Engineer: A phenylalanine on a strand near the N-terminus stands out in this site on phospholipase A2 inhibitor gamma subunit A. The target sequence is: RSCEICHNFGADCESRAEECDSPEDQCGTVLLEVSQAPISFRTIHKNCFSSSLCKLERFDINIGHDSFMRGRIHCCDEEKCEGLQFPGLPLSLPNGYYCPGILGLFTVDSSEHEAICRGTETKCINIAGFRKERYPADIAYNIKGCVSSCPELSLSNRTHEEHRNDLIKVECTDASKIIPSE

The starting nanobody is: QVQLVESGGGMVQPGGSLRLSCAASGFTISDAWLSWVRRAPGKGPEWVSTISAYSGTTSYADSVKGRFTISRDNAKNTLYLQMNSLKPEDTALYYCTAIVVSDDSIFGPFTTYWGQGTQVTVSS

Structure prediction before any mutation:
């Protein structure tokens, strides 16, 4: 199968068609939004994606401190998969749970903080990865926060196998309850 | 191979001016979100200023608004920070950073690069 391949900041990118490595791959588009005030940006990625990634369809990670990372995934049987948009941000209230939070766009070292969960967010996600063969060779990244549901990717090592230069681990656990001091 | 190299730091009296430079190689700076971050002695990192990819929209921390100006020169692939009316509290190690889109993973959609930093000291 031949799919559009490109990535960029914003909502569109110039693409070229390339053959997928796996016969089970679908063509897809991923729209990502990362916000950690004062920086907020979107990225678009068009590529061949696994069926497990295509079934994910979306994720929303509340990182705490008014920061978030969210994604929308659309896969199709056509070379060109269009139509993704983000819905408005939900107006959700704190729900009595918390998780560790990390997304350090501005820090030299990662540091955890307490992310106050909201609405239906009762799980904690921890995404950690390395990029091989990049300069510098040991670029690590870590994302933690509150989520409403655990993605199926947390149960599969296939995610890191689909990204040859990237080793990734996804863990998802129950959020901690905020216990009043009395 | 991506590299960011800061220069232009030094000692200056209060009220003085400095211009920091950050020479970039391995990517086109207009394709990246570029920031200046500073770390004062005994403190954690503090965001100073950002210039966005493509459009070049700028933003500043309240502590530096009206005194500092971020800019880039695409022909020289260099980021600048013009610092005027410097105060002792501006004393810090100043880093440039770049956020570049990556196609390696949907959960790691960007890479952040850091320079080694350049020291600015404001004292009488």
């Amino acid at each position: 199968r031949s799919c559009e391949i490109c990535h960029n900041f914003g909502a569109d990118c110039e693409s070229r068609a390339e053959e997928c490595d796996s016969p089970e791959d679908q063509c897809g588009t991923v729209l990502l939004e990362v916000s950690q005030a004062p920086i907020s940006f979107r990225t678009i990625h068009k590529n061949c994606f696994s069926s497990s990634l295509c079934k994910l369809e979306r994720f929303d990670i509340n990182i705490g401190h008014d920061s978030f990372m969210r994604g929308r995934i659309h896969c199709c049987d056509e070379e060109k998969c269009e139509g993704l948009q983000f819905p408005g941000l939900p107006l959700s209230l704190p729900n009595g749970y918390y998780c560790p939070g990390i997304l350090g766009l501005f820090t030299v070292d990662s540091s955890e903080h307490e992310a106050i969960c909201r609405g239906t967010e009762t799980k904690c996600i921890n995404i950690a990865g390395f990029r091989k063969e990049r300069y510098p060779a040991d670029i690590a990244y870590n994302i933690k926060g509150c989520v409403s549901s655990c993605p199926e990717l947390s149960l599969s090592n296939r995610t890191h196998e689909e990204h040859r230069n990237d080793l990734i681990k996804v863990e998802c656990t129950d959020a901690s309850k905020i216990i009043p001091s009395e | 191979q991506v590299q960011l190299v800061e220069s232009g730091g030094g000692m200056v009296q209060p009220g003085g001016s400095l211009r920091l430079s950050c020479a970039a190689s391995g990517f086109t700076i207009s394709d990246a979100w570029l920031s200046w971050v500073r770390r004062a002695p005994g403190k954690g990192p503090e965001w100073v200023s950002t210039i966005s990819a493509y459009s070049g929209t700028t933003s500043y921390a309240d502590s530096v608004k009206g005194r500092f100006t971020i800019s880039r020169d695409n022909a020289k692939n260099t980021l600048y920070l013009q610092m005027n009316s410097l105060k002792p509290e501006d004393t810090a190690l100043y880093y440039c950073t770049a956020i570049v889109v990556s196609d390696d993973s949907i959960f790691g959609p960007f890479t952040t690069y850091w320079g080694q930093g350049t020291q600015v000291t404001v004292s009488s």

Analyst: That residue is target Phe9, numbering each chain sequentially rather than by an antibody scheme. Every structure and binding outcome here is computed, not measured. Each candidate is built on, and compared with, the best design so far.

Engineer: What about alanine in place of Val101 and leucine in place of Phe110, in the binder's CDR3 loop?

Analyst: Val101 touches target His7, Asn8, Phe9 and Thr43; Phe110 touches target Val34, Phe41 and Leu105. Predicted binding is about unchanged, so neither stays. The binder shifts and its Leu110 reaches target Met69, Tyr141 and Ile143, perhaps trading one hydrophobic patch for another.

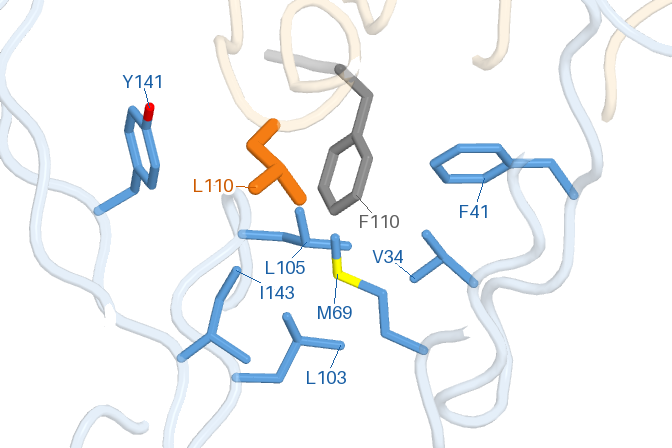
Leucine (orange) replaces Phe110 (gray) among target Phe41, Met69 and Leu105 (blue). The close-ups each come from a single predicted structure, whose polar contacts are dashed; only those that persist from model to model count as bonds in the text.

Engineer: Tyrosine in place of Val101, with phenylalanine in place of Asp103?

Analyst: Both old residues touch target His7. The predicted loss is large. Binder Phe103 takes over the valine's contacts and the pose moves, suggesting that two added rings crowd this strand.

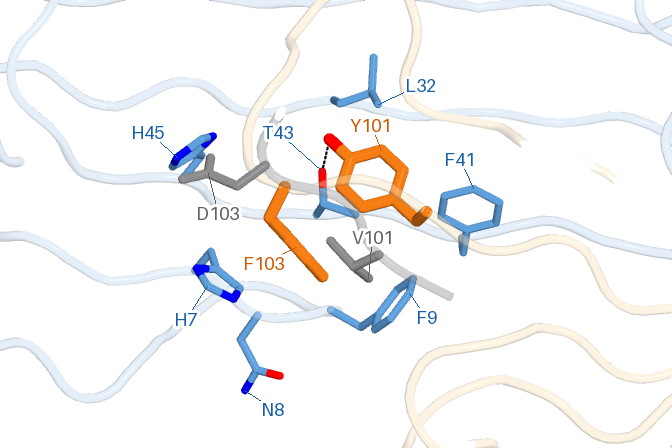
Binder Tyr101 and Phe103 replace valine and aspartate near target His7, Phe9 and Thr43.

Engineer: Leucine in place of Trp33 in CDR1, and arginine in place of Thr111 in CDR3?

Analyst: Trp33 covers target Phe9, Ile39, Ser40 and Phe41, while Thr111 grazes target Arg131. A slight predicted gain carries both forward. Leucine keeps the two phenylalanine contacts, and arginine forms a salt bridge with target Asp166, which may offset its closeness to the positive Arg131.

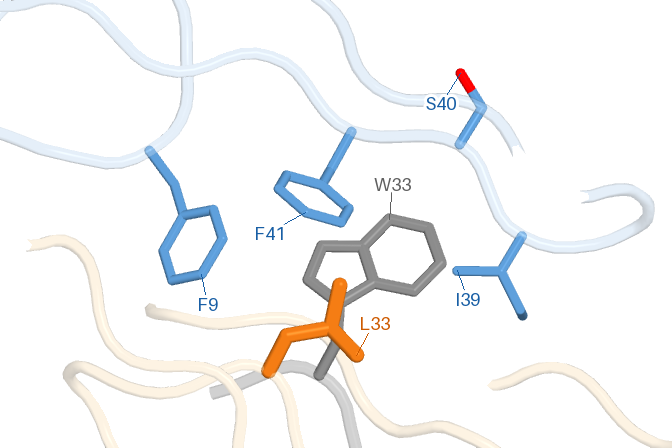
Leucine replaces Trp33 beside target Phe9, Ile39 and Phe41.

Engineer: Aspartate in place of Ser105 and leucine in place of Gly108?

Analyst: In CDR3, Ser105 rests on target Ile168 and Gly108 skims target Tyr141. Predicted binding holds level, and neither is kept. Leucine lies against target Arg131, Tyr141 and Ile168; the contacts don't explain why that brings nothing.

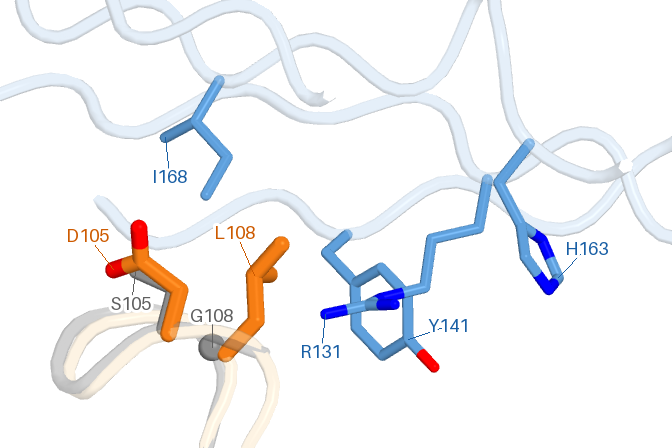
Binder Asp105 and Leu108 replace serine and glycine near target Tyr141 and Ile168.

Engineer: Alanine in place of Val101, valine in place of Ile106 and glycine in place of Pro109?

Analyst: Val101 lies along the target's Phe9 strand, Ile106 meets target Val30 and Leu53, and Pro109 meets target Leu32 and Met69. The prediction hardly moves, so none stays. Glycine gives up packing, possibly balanced by alanine's backbone hydrogen bond to target His7.

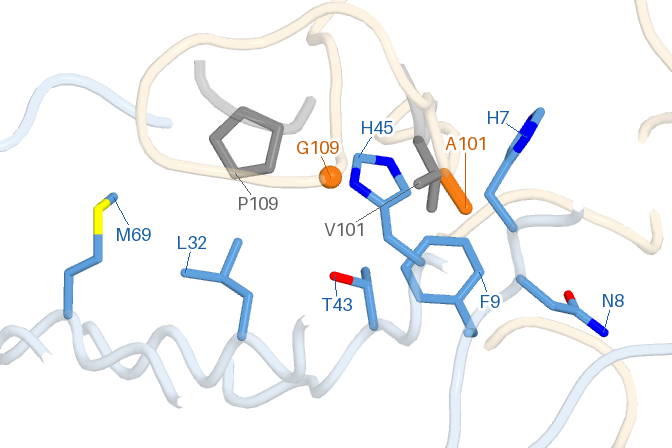
Binder Ala101 and Gly109 replace valine and proline near target His7 and Leu32.

Engineer: Tryptophan in place of Leu33, isoleucine in place of Ser35 and methionine in place of Ser105?

Analyst: Leu33 contacts target Phe9 and Phe41; the serines contact target Phe106 and Ile168 respectively. Predicted binding is similar, and the swaps are dropped. All three touch more of the target, but the pose shifts and binder Trp47 and Ile99 lose contacts, which may cancel the benefit.

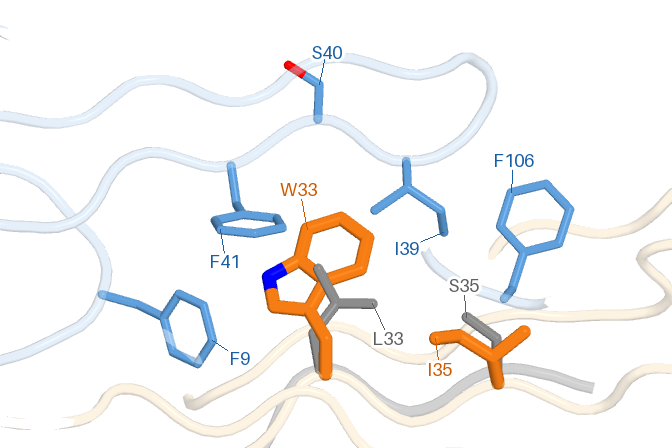
Binder Trp33 and Ile35 replace leucine and serine near target Ile39 and Phe106.

Engineer: Threonine in place of Tyr54 in CDR2, with isoleucine in place of Phe110?

Analyst: Tyr54 hydrogen-bonds to target Asn8, and Phe110 sits against target Val34, Phe41 and Leu105. The pair is predicted to destabilize the complex. Threonine makes no lasting contact and isoleucine misses Val34, so either shorter side chain could be responsible.

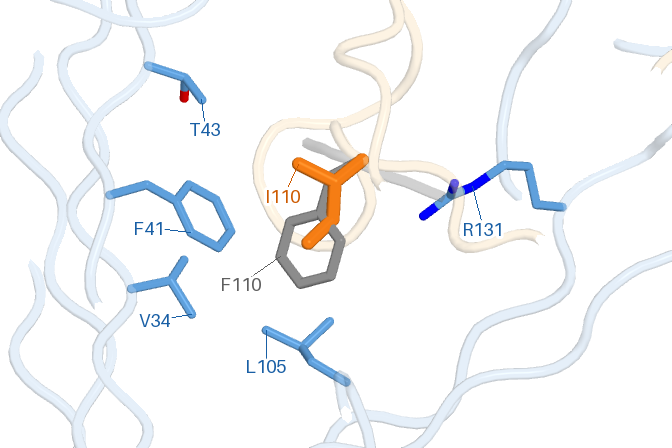
Isoleucine replaces Phe110 near target Val34, Phe41 and Leu105.

Engineer: Threonine in place of Ser102 and leucine in place of Gly108?

Analyst: Ser102's backbone bonds to target His45, while Gly108 scarcely reaches target Tyr141. Predicted binding is slightly stronger, and both stay. Threonine preserves the bond and leucine leans on Tyr141. That burial may help, although the same leucine gave no gain alongside binder Asp105.

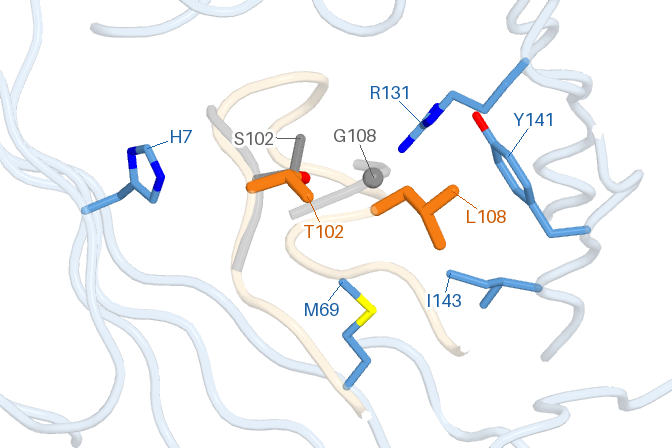
Binder Thr102 and Leu108 replace serine and glycine near target His7, Met69 and Tyr141.

Engineer: Proline in place of Val101, serine in place of Thr102, glycine in place of Pro109 and threonine in place of Arg111?

Analyst: In order, their target partners include Phe9, His45, Met69 and Asp166. There is no real predicted change, so none is retained. The Asp166 salt bridge disappears, but glycine's backbone bonds to His45 in a shifted pose, perhaps compensating.

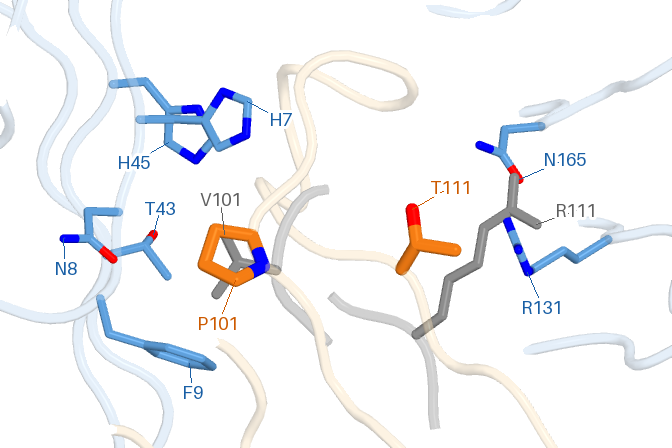
Binder Pro101 and Thr111 replace valine and arginine near target His7 and Arg131.

Engineer: Alanine in place of Val101, glycine in place of Pro109, serine in place of Arg111 and valine in place of Thr112?

Analyst: The first three start with those same partners, and Thr112 brushes target Leu105. Predicted binding is weaker. The new valine meets Leu105, but serine loses hold of the target. That may matter, since arginine and threonine there can both touch target Arg131.

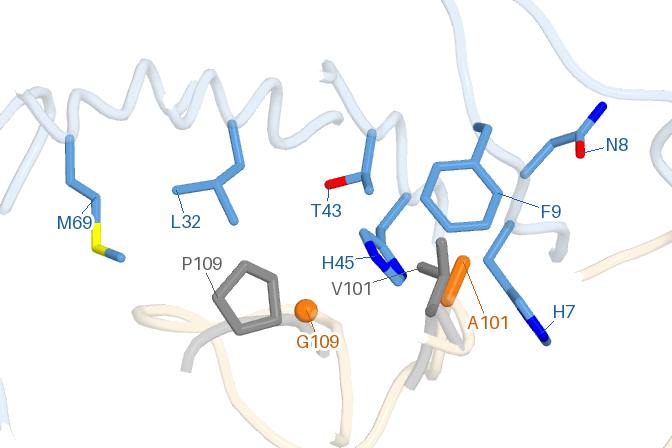
Binder Ala101 and Gly109 replace valine and proline near target Phe9 and His45.

Engineer: Isoleucine in place of Ser105, glycine in place of Pro109 and aspartate in place of Thr112?

Analyst: Ser105 and Thr112 make only glancing contacts; Pro109 rests on target Leu32 and Met69. This candidate is predicted to stabilize the complex and becomes the best design so far. The pose shifts, isoleucine meets target Val30, His45 and Phe49, glycine's backbone bonds to His45, and aspartate bonds to the backbone of target Phe106. Packing and hydrogen bonding plausibly work together, as earlier candidates with this glycine show no gain.

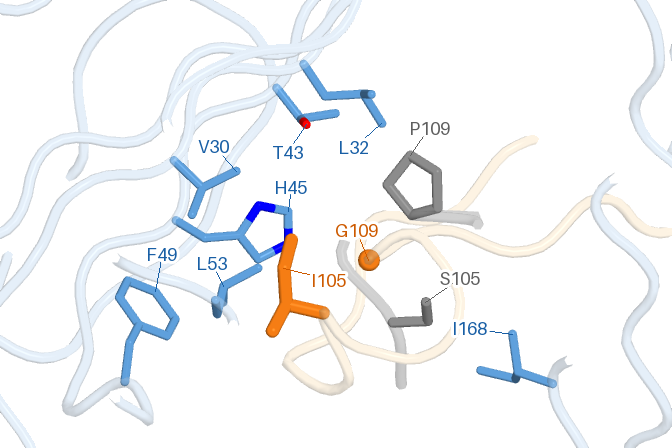
Binder Ile105 and Gly109 replace serine and proline near target Val30, His45 and Phe49.

Engineer: Proline in place of Ile106 and leucine in place of Phe110?

Analyst: Ile106 now touches target Ile168, and Phe110 spans target Leu32, Val34, Phe41 and Leu105. The result is a predicted loss. Proline moves to target Val30 and Leu32, leucine covers less, and binder Tyr54 loses its hydrogen bond. Proline's constrained backbone may redirect the loop.

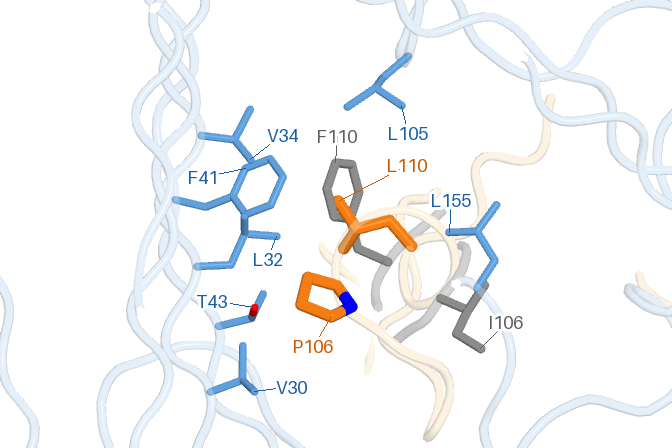
Binder Pro106 and Leu110 replace isoleucine and phenylalanine near target Val30, Leu32 and Phe41.

Engineer: Leucine in place of Ala32, serine in place of Leu33 and tryptophan in place of Asp104?

Analyst: Ala32 grazes target Phe9, Leu33 covers target Phe9 and Phe41, and Asp104 pairs with target Arg131. Predicted binding is far weaker. No reliable arrangement emerges, so blaming lost packing, lost charge or added bulk would be guesswork.

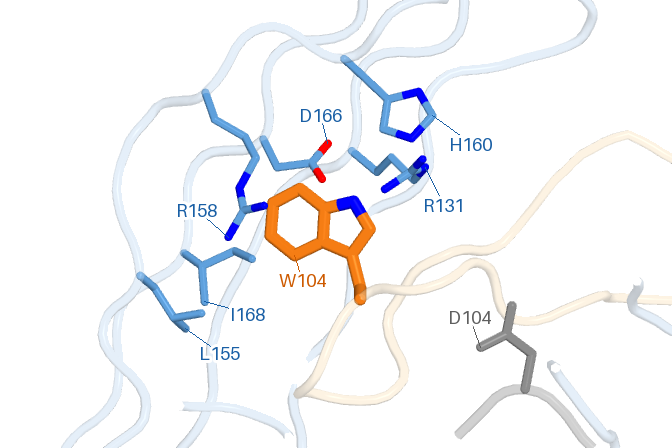
Tryptophan replaces Asp104 near target Arg131 and Asp166, with the old binder overlaid on the new pose.

Engineer: Leucine in place of Ile99 and alanine in place of Val101?

Analyst: Early in CDR3, Ile99 contacts target Phe9 and Phe41, and Val101 the Phe9 strand and target Thr43. The swaps bring a predicted loss. Leucine adds target Phe106 and alanine bonds to target His7, but binder Gly109 and Asp112 lose their hydrogen bonds, possibly the greater cost.

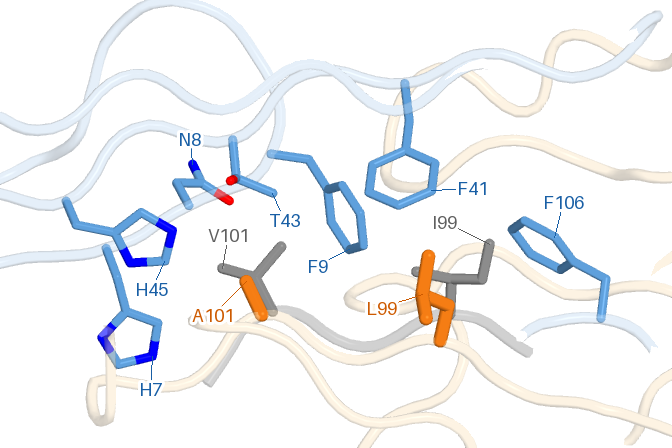
Binder Leu99 and Ala101 replace isoleucine and valine near target His7, Phe9 and Phe106.

Engineer: Those two swaps again, plus leucine in place of both Phe107 and Phe110?

Analyst: Phe107 lies against target Arg131, Tyr141 and Asp166; Phe110 occupies the patch around target Phe41. There is a slight predicted gain, and all four stay. Binder Leu110 joins Leu99 on target Phe9 and Phe41, while Leu107 makes little contact. The added pair reverses the loss, perhaps because smaller side chains let this version of the loop settle.

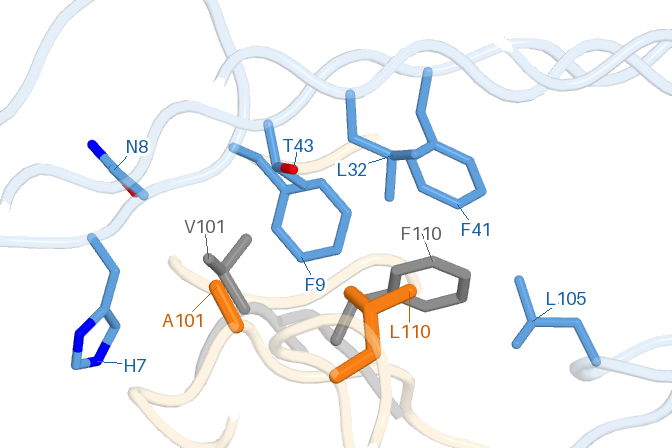
Binder Ala101 and Leu110 replace valine and phenylalanine near target Phe9 and Phe41.

Engineer: Methionine in place of Ile106 and phenylalanine in place of Leu110?

Analyst: Ile106 nestles against target Leu155 and Ile168, and Leu110 against target Phe9 and Phe41. Predicted binding weakens. Methionine trades Leu155 for target Leu153, the pose shifts, and binder positions 33 and 110 both leave Phe9. Uncovering that ring may contribute.

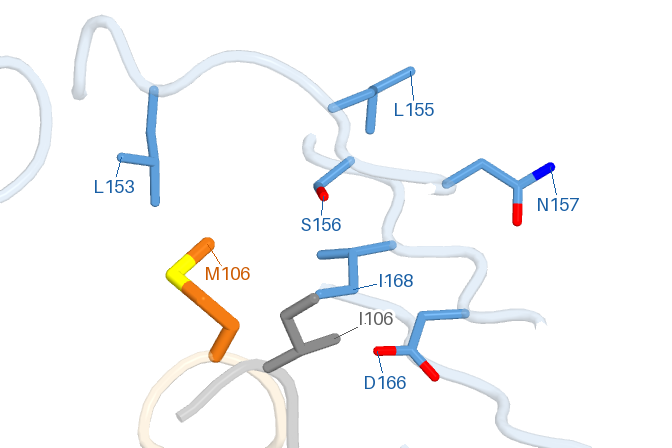
Methionine replaces Ile106 near target Leu153, Leu155 and Ile168.

Engineer: Tryptophan in place of Leu33, isoleucine in place of Ala101, asparagine in place of Asp104 and valine in place of Leu107?

Analyst: Leu33 and Ala101 touch target Phe9, Asp104 sits near the like-charged target Asp166, and Leu107 is loosely engaged. The set is predicted to destabilize the complex. Each new residue adds contacts, including asparagine's hydrogen bond to target Asn157. However, binder Leu99 leaves Phe9, and binder Trp47 and Thr50 leave target Ile39, so the extra bulk may displace useful packing.

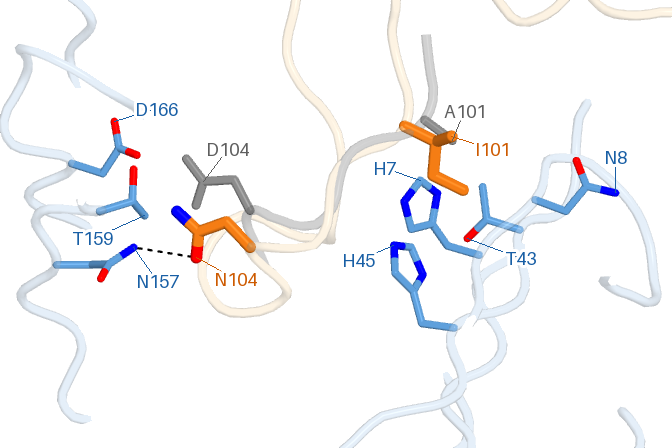
Binder Ile101 and Asn104 replace alanine and aspartate near target His7, His45 and Asn157.

Engineer: Which design is best overall?

Analyst: The one that adds Leu99, Ala101, Leu107 and Leu110 to the earlier Leu33, Thr102, Ile105, Leu108, Gly109, Arg111 and Asp112. Its predicted binding is far stronger than the starting design's. Its sequence is: QVQLVESGGGMVQPGGSLRLSCAASGFTISDALLSWVRRAPGKGPEWVSTISAYSGTTSYADSVKGRFTISRDNAKNTLYLQMNSLKPEDTALYYCTALVATDDIILLGLRDYWGQGTQVTVSS

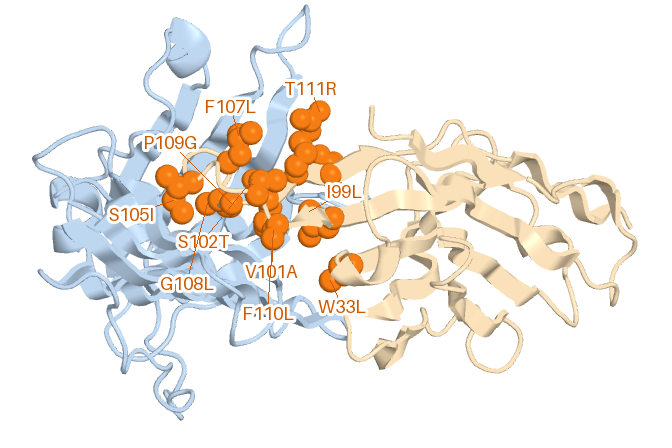
The final complex shows the target in pale blue, the binder in pale orange and the changed side chains as orange spheres.

Engineer: What does this target want from a binder?

Analyst: The predictions favor aliphatic packing around target Phe9 and Phe41, from binder leucines 33, 99 and 110, with a small residue at 101. They also favor hydrophobic side chains at binder 105, 106 and 108, facing target Leu53, Ile168 and Tyr141 respectively. Polar anchors complete the modelled interface: binder Tyr54 bonds to target Asn8, the backbones of binder Thr102 and Gly109 bond to target His45, and binder Arg111 and Asp112 pair with target Glu133 and Arg131.

They disfavor aromatics at both 101 and 103, and combinations that shorten Tyr54, put proline at 106, or put serine at 33 or 111. No swap appears alone, so these preferences depend on context: leucine at 110 accompanies a predicted loss, no change or a slight gain, depending on the rest of the loop.